Substitutions in a minibinder against a DUF6314 domain-containing protein

The target is a DUF6314 domain-containing protein from Actinomycetes.

Target sequence: MSEEQHGVADFLRGRWRVRRRVVDHRAGQEGAFTGWAVFADDPESGQLAYHEEGEVELGGVRRPATRSLRYAERGADVLDVTFADGREFYRLRLGEGGWSADHWCSPDTYLVAGRITGPDSYTERWRATGPAKDYELLTDYERDGGPEGP

Starting binder sequence: MELTAAELRAHPDAYTVELRIRDEDGERRERDAVVVLFYGGTYEYVDERGTVREVDRDEFLELLR

The two are predicted to dock like this:
């Protein structure tokens, strides 16, 4: 009887397991992040508050790390994504099971590509390029508490 | 390519990471710092006074340890 799946905010809302690889093409190095993320309604702003928390791994060293963003619903298929302080990051527009956008942070360009891979999974790829950087972030999101295994 | 502390906090590469930063007494203490990670062999972070610091990878790994 449930007939409402009304947009990308509804798909994202909830808790996700996060696995991220960093491939640094300029330095020839790799890094990782493993943890969880939550898109939660923020009653004060009416936005989705994104928070990820886990461990970054670099050079064999693991340390706690966090990151936060805000997602403001502008339509069923459109979210404005901002940093935690409200500055603009990019606009997410869902189309054909995915989204793409770019962000300019002088002198660097950041490209994002997201793809919904199932009702409980999606991926996000970032490519950052600039005079001093050339790296990719490859992130797998799997809904926490999705299809139950053991 | 010099970033302010505010610009660093809004950087696409930025994370809040626990670092072990030496204070003025020389004692290492764990502190949350906004860090630009994955930045081509150098790293930038905001210290406890709000100053942006830049270090190479070896020094950054020492801050992580």
């Amino acid at each position: 009887m449930s007939e409402e799946q009304h947009g990308v905010a509804d798909f994202l809302r909830g808790r996700w397991r996060v696995r991220r690889r960093v491939v640094d093409h300029r330095a020839g190095q790799e890094g990782a992040f493993t943890g969880w993320a939550v898109f939660a309604d923020d009653p004060e702003s009416g936005q989705l508050a994104y928070h990820e928390e886990g461990e970054v791994e670099l050079g064999g060293v693991r340390r706690p790390a966090t990151r936060s963003l805000r997602y403001a619903e502008r339509g069923a298929d459109v979210l404005d994504v901002t940093f935690a302080d409200g500055r603009e990051f990019y606009r997410l527009r869902l189309g054909e099971g995915g989204w793409s956008a770019d962000h300019w942070c002088s002198p660097d360009t950041y490209l994002v590509a997201g793809r919904i891979t199932g009702p409980d999974s999606y991926t996000e790829r970032w490519r950052a390029t600039g005079p001093a950087k050339d790296y990719e972030l490859l992130t797998d999101y799997e809904r926490d508490g999705g299809p139950e295994g053991p | 390519m010099e970033l302010t502390a505010a610009e660093l906090r809004a950087h696409p590469d930025a994370y809040t990471v626990e670092l072990r930063i030496r204070d003025e007494d020389g004692e290492r203490r764990e502190r949350d710092a906004v860090v630009v990670l994955f930045y081509g062999g150098t790293y930038e972070y905001v210290d406890e006074r709000g100053t942006v610091r830049e270090v190479d990878r070896d020094e950054f790994l020492e801050l992580l340890r």

All structures and binding effects described here are computed, not measured.

The first mutant carries Leu64→Glu in the binder's second helix, which, from what the model says, likely diminishes binding. Leu64 rests against target Leu58, Val61 and Arg63, whereas the mutant cannot be placed reliably on the target. A carboxylate probably suits this largely nonpolar patch poorly. The starting design remains the baseline.

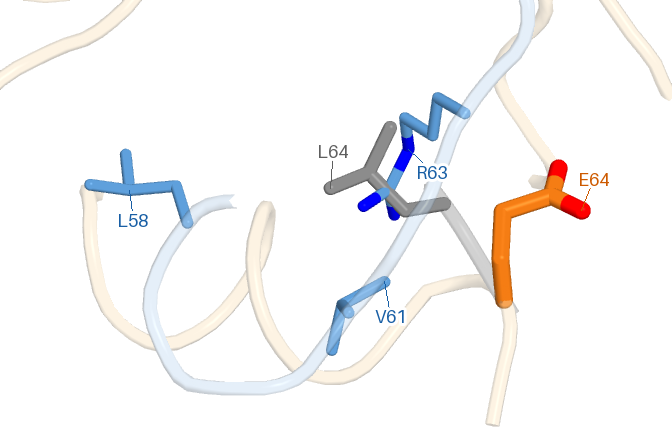
Leu64→Glu beside target Leu58, Val61 and Arg63, with the old side chain gray, the new one orange and target residues blue. In every panel, a dashed line is a polar contact in that particular model; the discussion ignores those that don't recur across predictions.

According to the prediction, Thr16→Phe makes the binder worse at holding the target. Thr16, in the binder's first strand, shares a backbone hydrogen bond with target Thr66. The mutant has no dependable binding geometry, so interference by the bulky ring with this strand pairing is only an inference.

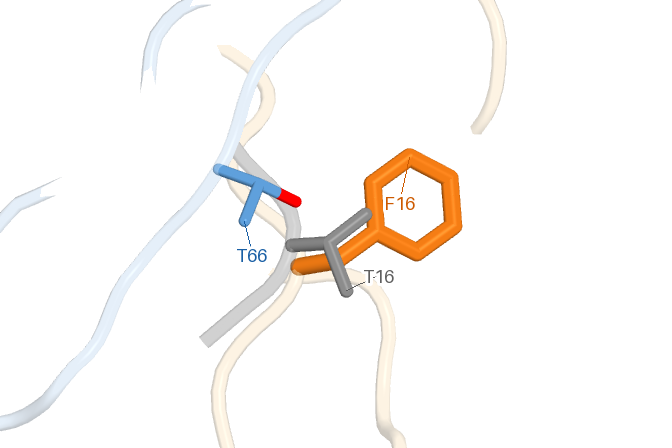
Thr16→Phe beside target Thr66.

In silico, the affinity of the Gly40→Glu mutant is on par with the baseline, which is kept. The binder's loop glycine only grazes target Asp24 and Ala132, while glutamate forms a salt bridge with target Arg26. The cost of desolvating the charges may offset the new pairing.

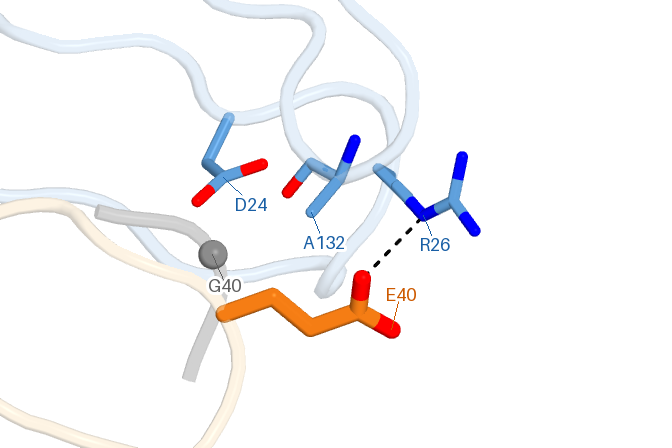
Gly40→Glu with target Asp24, Arg26 and Ala132.

Introducing Glu18→Pro is expected to leave an equally good binder, and the baseline stands. Glu18, in the binder's first strand, forms a salt bridge with target Arg63 and backbone hydrogen bonds with target Arg63 and Pro64. Proline simply lies against Pro64, and binder Pro12 loses contact with target His103. The polar contacts of Glu18 appear replaceable.

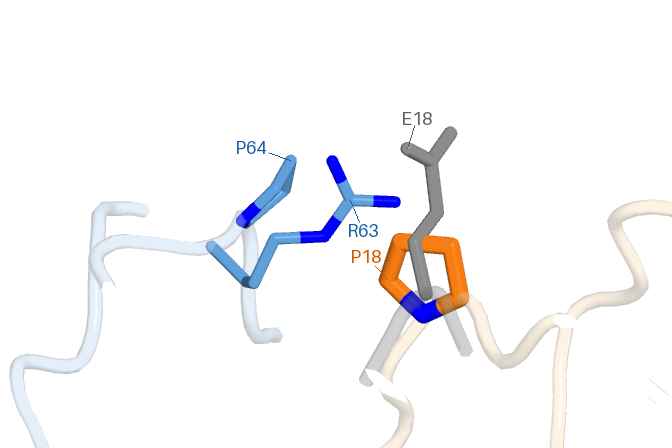
Glu18→Pro with target Arg63 and Pro64.

The model suggests that Ala14→Asp + Phe60→Tyr likely diminishes binding. In the baseline, loop residue Ala14 brushes target Arg67, and Phe60 in the second helix meets target Leu58. Both substitutions add polarity, but the mutant's placement is uncertain and neither can be blamed individually.

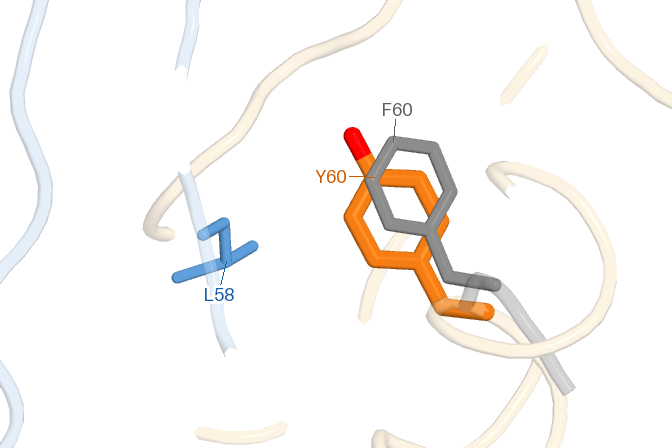
Phe60→Tyr beside target Leu58.

By the prediction, Tyr15→Gln makes the binder better at holding the target. Tyr15, in the binder's first strand, hydrogen-bonds to target Arg20 and lies against target Phe33 and Arg67. Glutamine only skims target Val56, Ala65 and Thr66. Elsewhere, binder Tyr43 gains a hydrogen bond to target Gln29, and binder Glu18 loses its backbone bond to target Arg63. A slimmer, flexible side chain may let the strand settle more comfortably despite touching less. This mutant becomes the baseline.

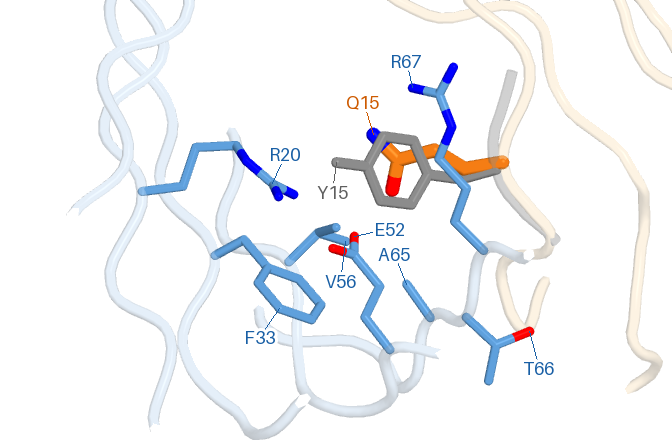
Tyr15→Gln among target residues including Arg20, Phe33, Val56 and Arg67.

The computed affinity of Asp13→Ala + Tyr39→Phe declines relative to the baseline. In the binder's loops, Asp13 hydrogen-bonds to target Tyr110 and Tyr135 and forms a salt bridge with target Lys133, which Tyr39 also contacts. No trustworthy complex emerges for the mutant. Loss of the carboxylate is a plausible cause, although the missing tyrosine hydroxyl could contribute.

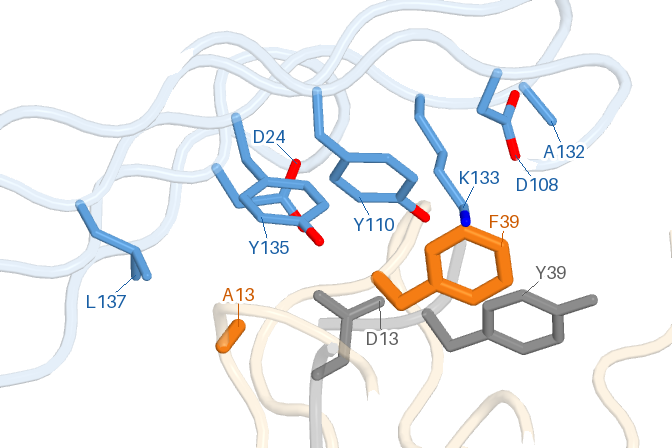
Asp13→Ala + Tyr39→Phe among target residues including Tyr110, Lys133 and Tyr135.

Swapping in Pro12→Val + Thr16→Asn is predicted to leave a much weaker binder. The binder's loop residue Pro12 nestles among target Phe83, Phe89, Cys105 and Tyr110, with a backbone hydrogen bond to target Arg67, while Thr16 pairs with target Thr66. The mutant's position is unresolved. Losing either the rigid proline ring or the strand-favoring threonine could be responsible.

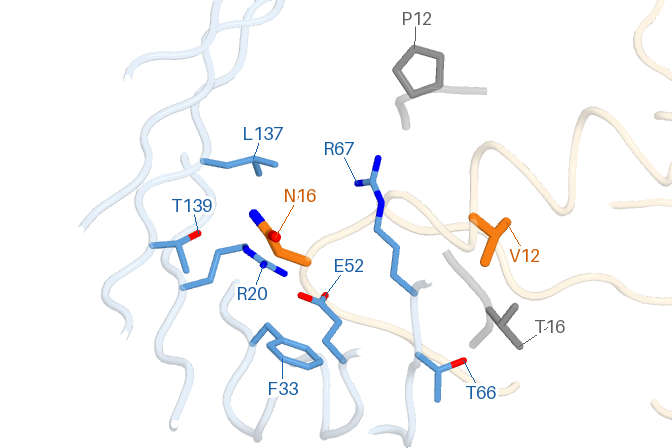
Pro12→Val + Thr16→Asn laid onto the baseline's pose, near target residues including Phe33, Thr66 and Arg67.

From what the model says, Glu18→Arg likely diminishes binding greatly. Binder Glu18 pairs with the backbone of target Pro64 and forms a salt bridge with target Arg63. Arginine would bring like charges together, which may be costly in this baseline, but no reliable arrangement of the mutant is available to support that reading.

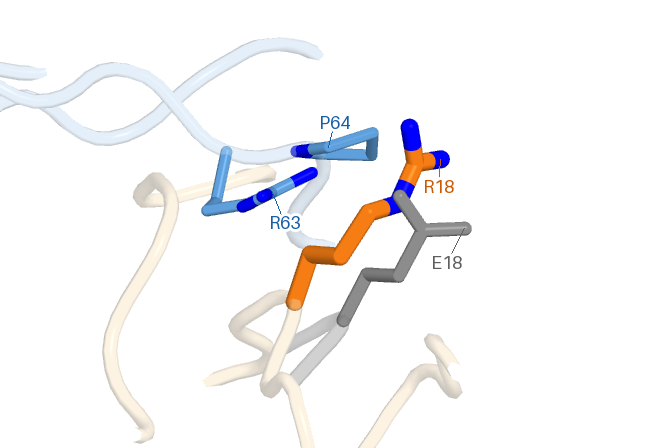
Glu18→Arg laid onto the baseline's pose, with target Arg63 and Pro64.

According to the prediction, Phe38→His makes the binder far better at holding the target. Phe38, in the binder's second strand, contacts target Val22, Asp24, Leu58 and Tyr135, whereas histidine meets and hydrogen-bonds to target Lys133. Binder Tyr39 shifts from target Lys133 to Val22, and binder His11 gains contact with target Cys105. A backbone bond to target Arg63 appears at binder Glu18 and disappears at Leu64. The smaller, polar ring may better suit this partly charged surface. The mutant becomes the baseline.

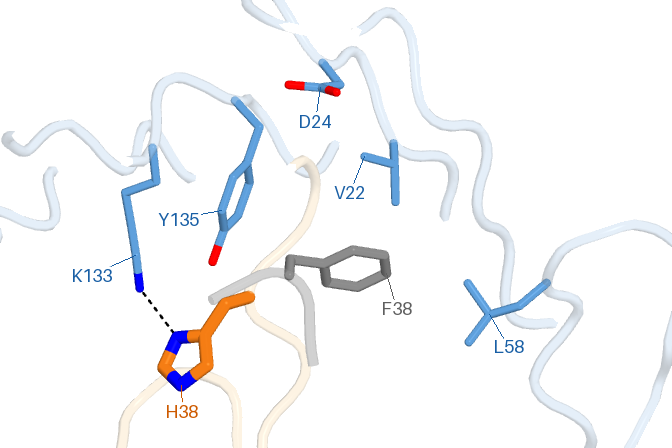
Phe38→His with target Val22, Asp24, Leu58, Lys133 and Tyr135.

In silico, the affinity of Gln15→Trp falls below the baseline. Glutamine touches the target only lightly, while tryptophan hydrogen-bonds to target Glu52 and leans on target Arg67. However, binder His11 and Val17 lose contact with target Cys105 and Val56, respectively. Together with the tyrosine result, this suggests that a large aromatic ring here compromises the fit elsewhere.

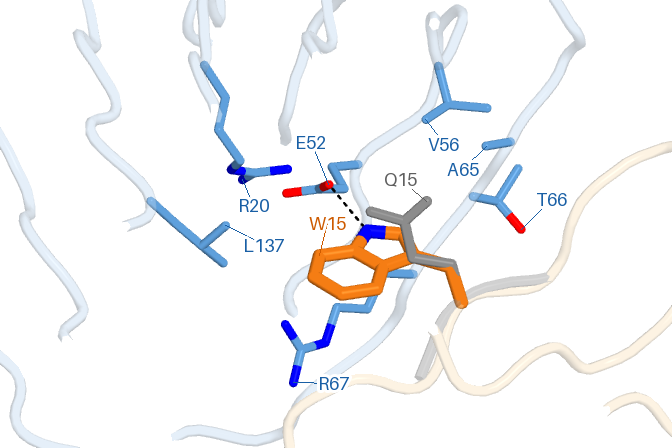
Gln15→Trp among target residues including Glu52, Val56 and Arg67.

Introducing Leu64→Val is expected to leave a much weaker binder. Valine keeps leucine's contacts with target Val61 and Arg63 but no longer reaches target Leu58. Its shorter reach, together with the poor fit of a β-branched residue in a helix, probably accounts for the loss.

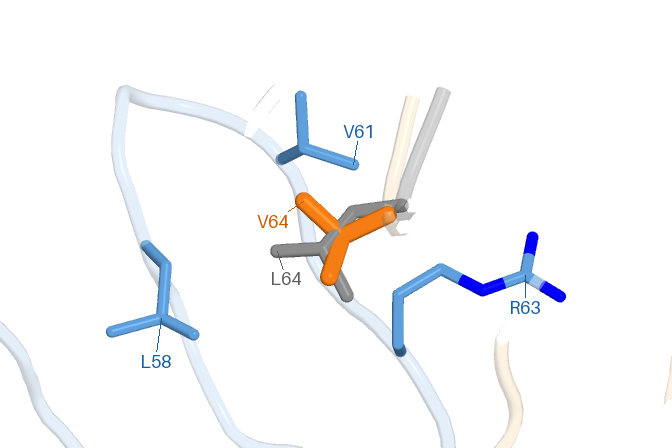
Leu64→Val with target Leu58, Val61 and Arg63.

The model indicates that Arg57→Tyr likely diminishes binding. At this position in the binder's second helix, both side chains lie against target Gln29, and the mutant even gains backbone hydrogen bonds to target Asp24 and Arg63 elsewhere. The contacts do not explain the decline.

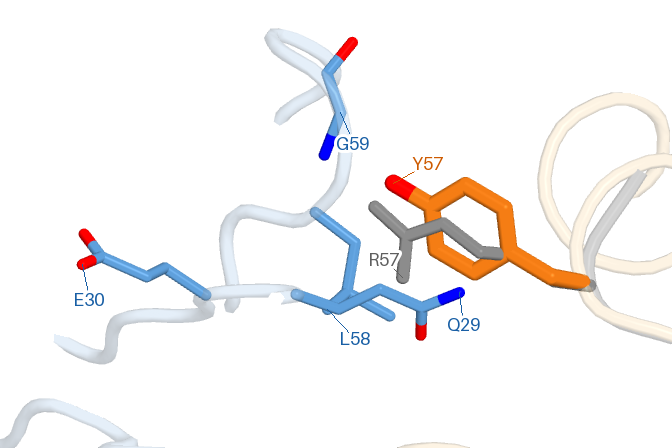
Arg57→Tyr with target Gln29, Glu30, Leu58 and Gly59.

By the prediction, Leu64→Ala makes the binder worse at holding the target. Alanine forms a backbone hydrogen bond to target Arg63 but gives up leucine's packing against target Leu58, Val61 and Arg63. The penalty is milder than with valine, perhaps because alanine better supports the helix.

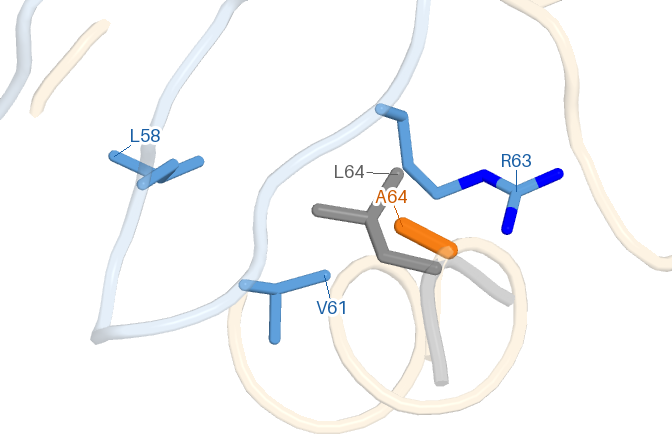
Leu64→Ala with target Leu58, Val61 and Arg63.

The computed affinity of Arg57→Tyr + Phe60→Leu declines sharply relative to the baseline. Binder Tyr57 stays against target Gln29 and adds a hydrogen bond to the backbone of target Gly59, while Leu60, like phenylalanine, contacts target Leu58. Because Arg57→Tyr alone costs less, losing the ring at position 60 probably adds to the penalty, at least in this combination.

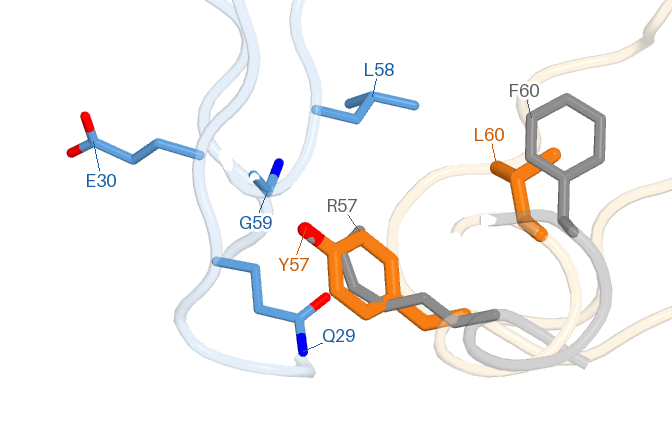
Arg57→Tyr + Phe60→Leu with target Gln29, Glu30, Leu58 and Gly59.

Swapping in Leu37→Met + Leu61→Lys is predicted to give a stronger binder. In the binder's second strand, Met37 settles against target Val56, which leucine scarcely reaches. In its second helix, Lys61 preserves the contacts with target Leu58 and Gly59. Binder His11 replaces Asp13 as the hydrogen-bond partner of target Tyr110, binder Gly40 gains a backbone bond to target Asp24, and binder Tyr39 leaves target Leu58. Methionine's reach may help, but the two contributions cannot be separated. Both substitutions enter the baseline.

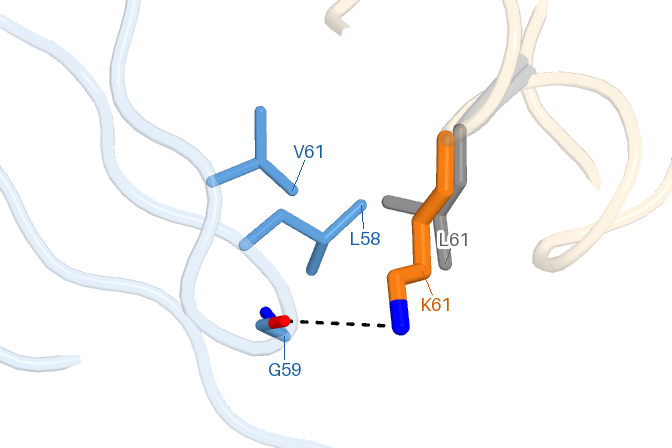
Leu61→Lys with target Leu58, Gly59 and Val61.

From what the model says, Glu18→Arg on this baseline likely has no effect on binding, and it is not carried forward. Arginine keeps the backbone pairing with target Pro64 and exchanges the salt bridge with target Arg63 for a backbone hydrogen bond. The contrast with its earlier large penalty suggests that the intervening substitutions make the interface more tolerant of charge reversal.

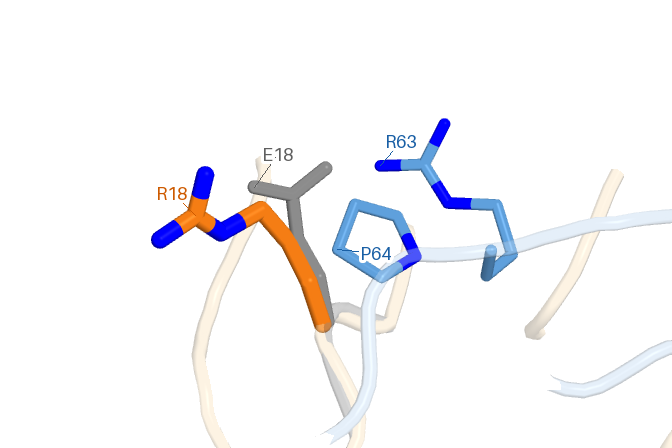
Glu18→Arg with target Arg63 and Pro64.

According to the prediction, Val17→Ile makes the binder no better or worse at holding the target. Either residue in the binder's first strand sits against target Val56, so the added carbon appears to be accommodated without benefit. The baseline keeps valine.

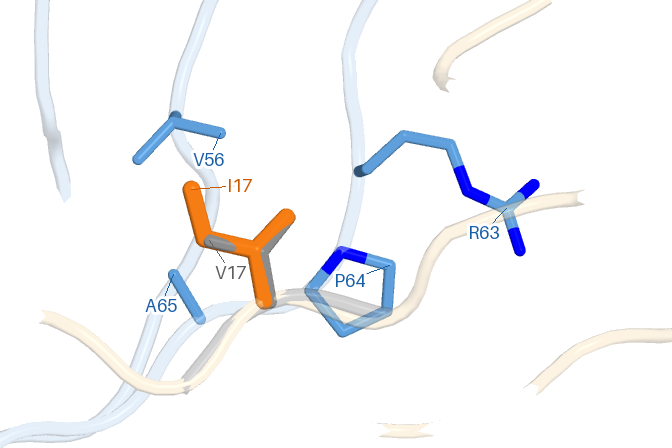
Val17→Ile with target Val56, Arg63, Pro64 and Ala65.

In silico, the affinity of Asp13→Val + Lys61→Gln falls far below the baseline. Binder Val13 trades aspartate's hydrogen bond to target Tyr135 for nonpolar contacts with target Tyr110 and Leu137. Binder Gln61 keeps target Leu58 but loses Gly59, and binder Arg57 parts from target Gln29. The result again points to a role for Asp13, although it is never replaced alone.

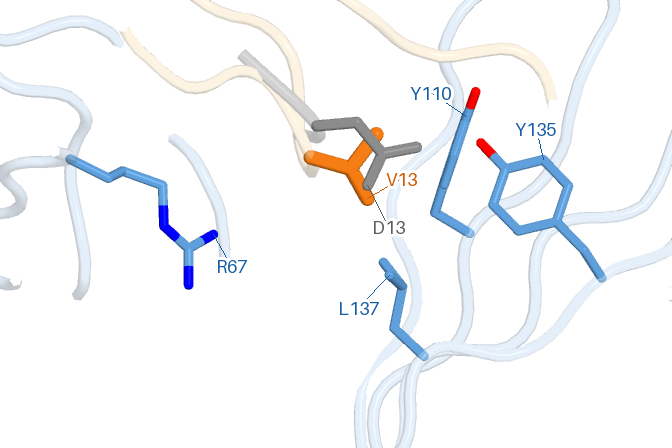
Asp13→Val with target Arg67, Tyr110, Tyr135 and Leu137.

The best design overall carries Tyr15→Gln + Leu37→Met + Phe38→His + Leu61→Lys. It is predicted to bind far better than the starting design, and its interface is modelled with confidence.

Final binder sequence: MELTAAELRAHPDAQTVELRIRDEDGERRERDAVVVMHYGGTYEYVDERGTVREVDRDEFKELLR

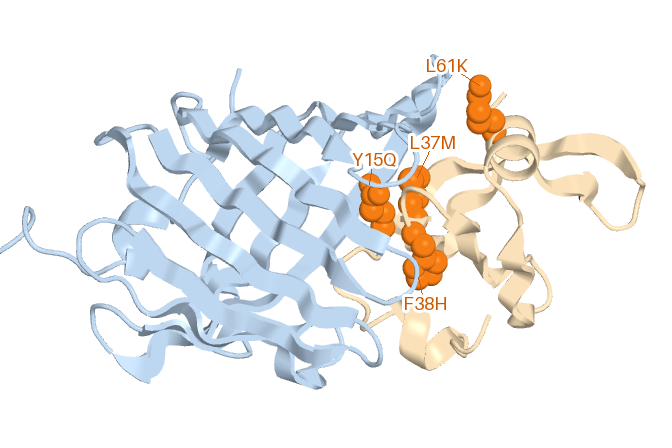
The final complex, with the target pale blue, the binder pale orange and side chains that differ from the start as orange spheres.

The predictions favor a binder that pairs a strand with target Pro64 and Thr66, through the backbone at positions 18 and 16, and supports it with loop and helix contacts. In the binder's loop, they favor retaining Pro12 against target Phe89, His103, Cys105 and Tyr110, and Asp13 against target Tyr135, although the evidence for both comes from double mutants. In the binder's second helix, they favor leucine at 64 against target Leu58 and Val61, arginine over tyrosine at 57, and probably phenylalanine at 60. The predicted gains come from a small polar ring at binder position 38 beside target Lys133, a flexible glutamine at 15, and methionine at 37 together with lysine at 61.

The predictions disfavor large aromatic residues at binder positions 15 and 16, and acidic or shorter side chains at 64. Arginine at 18 is tolerated in one background and costly in another. Added contacts alone are a poor guide: a new salt bridge from binder position 40 leaves predicted affinity unchanged, and position 15 fares best with the side chain that touches the target least.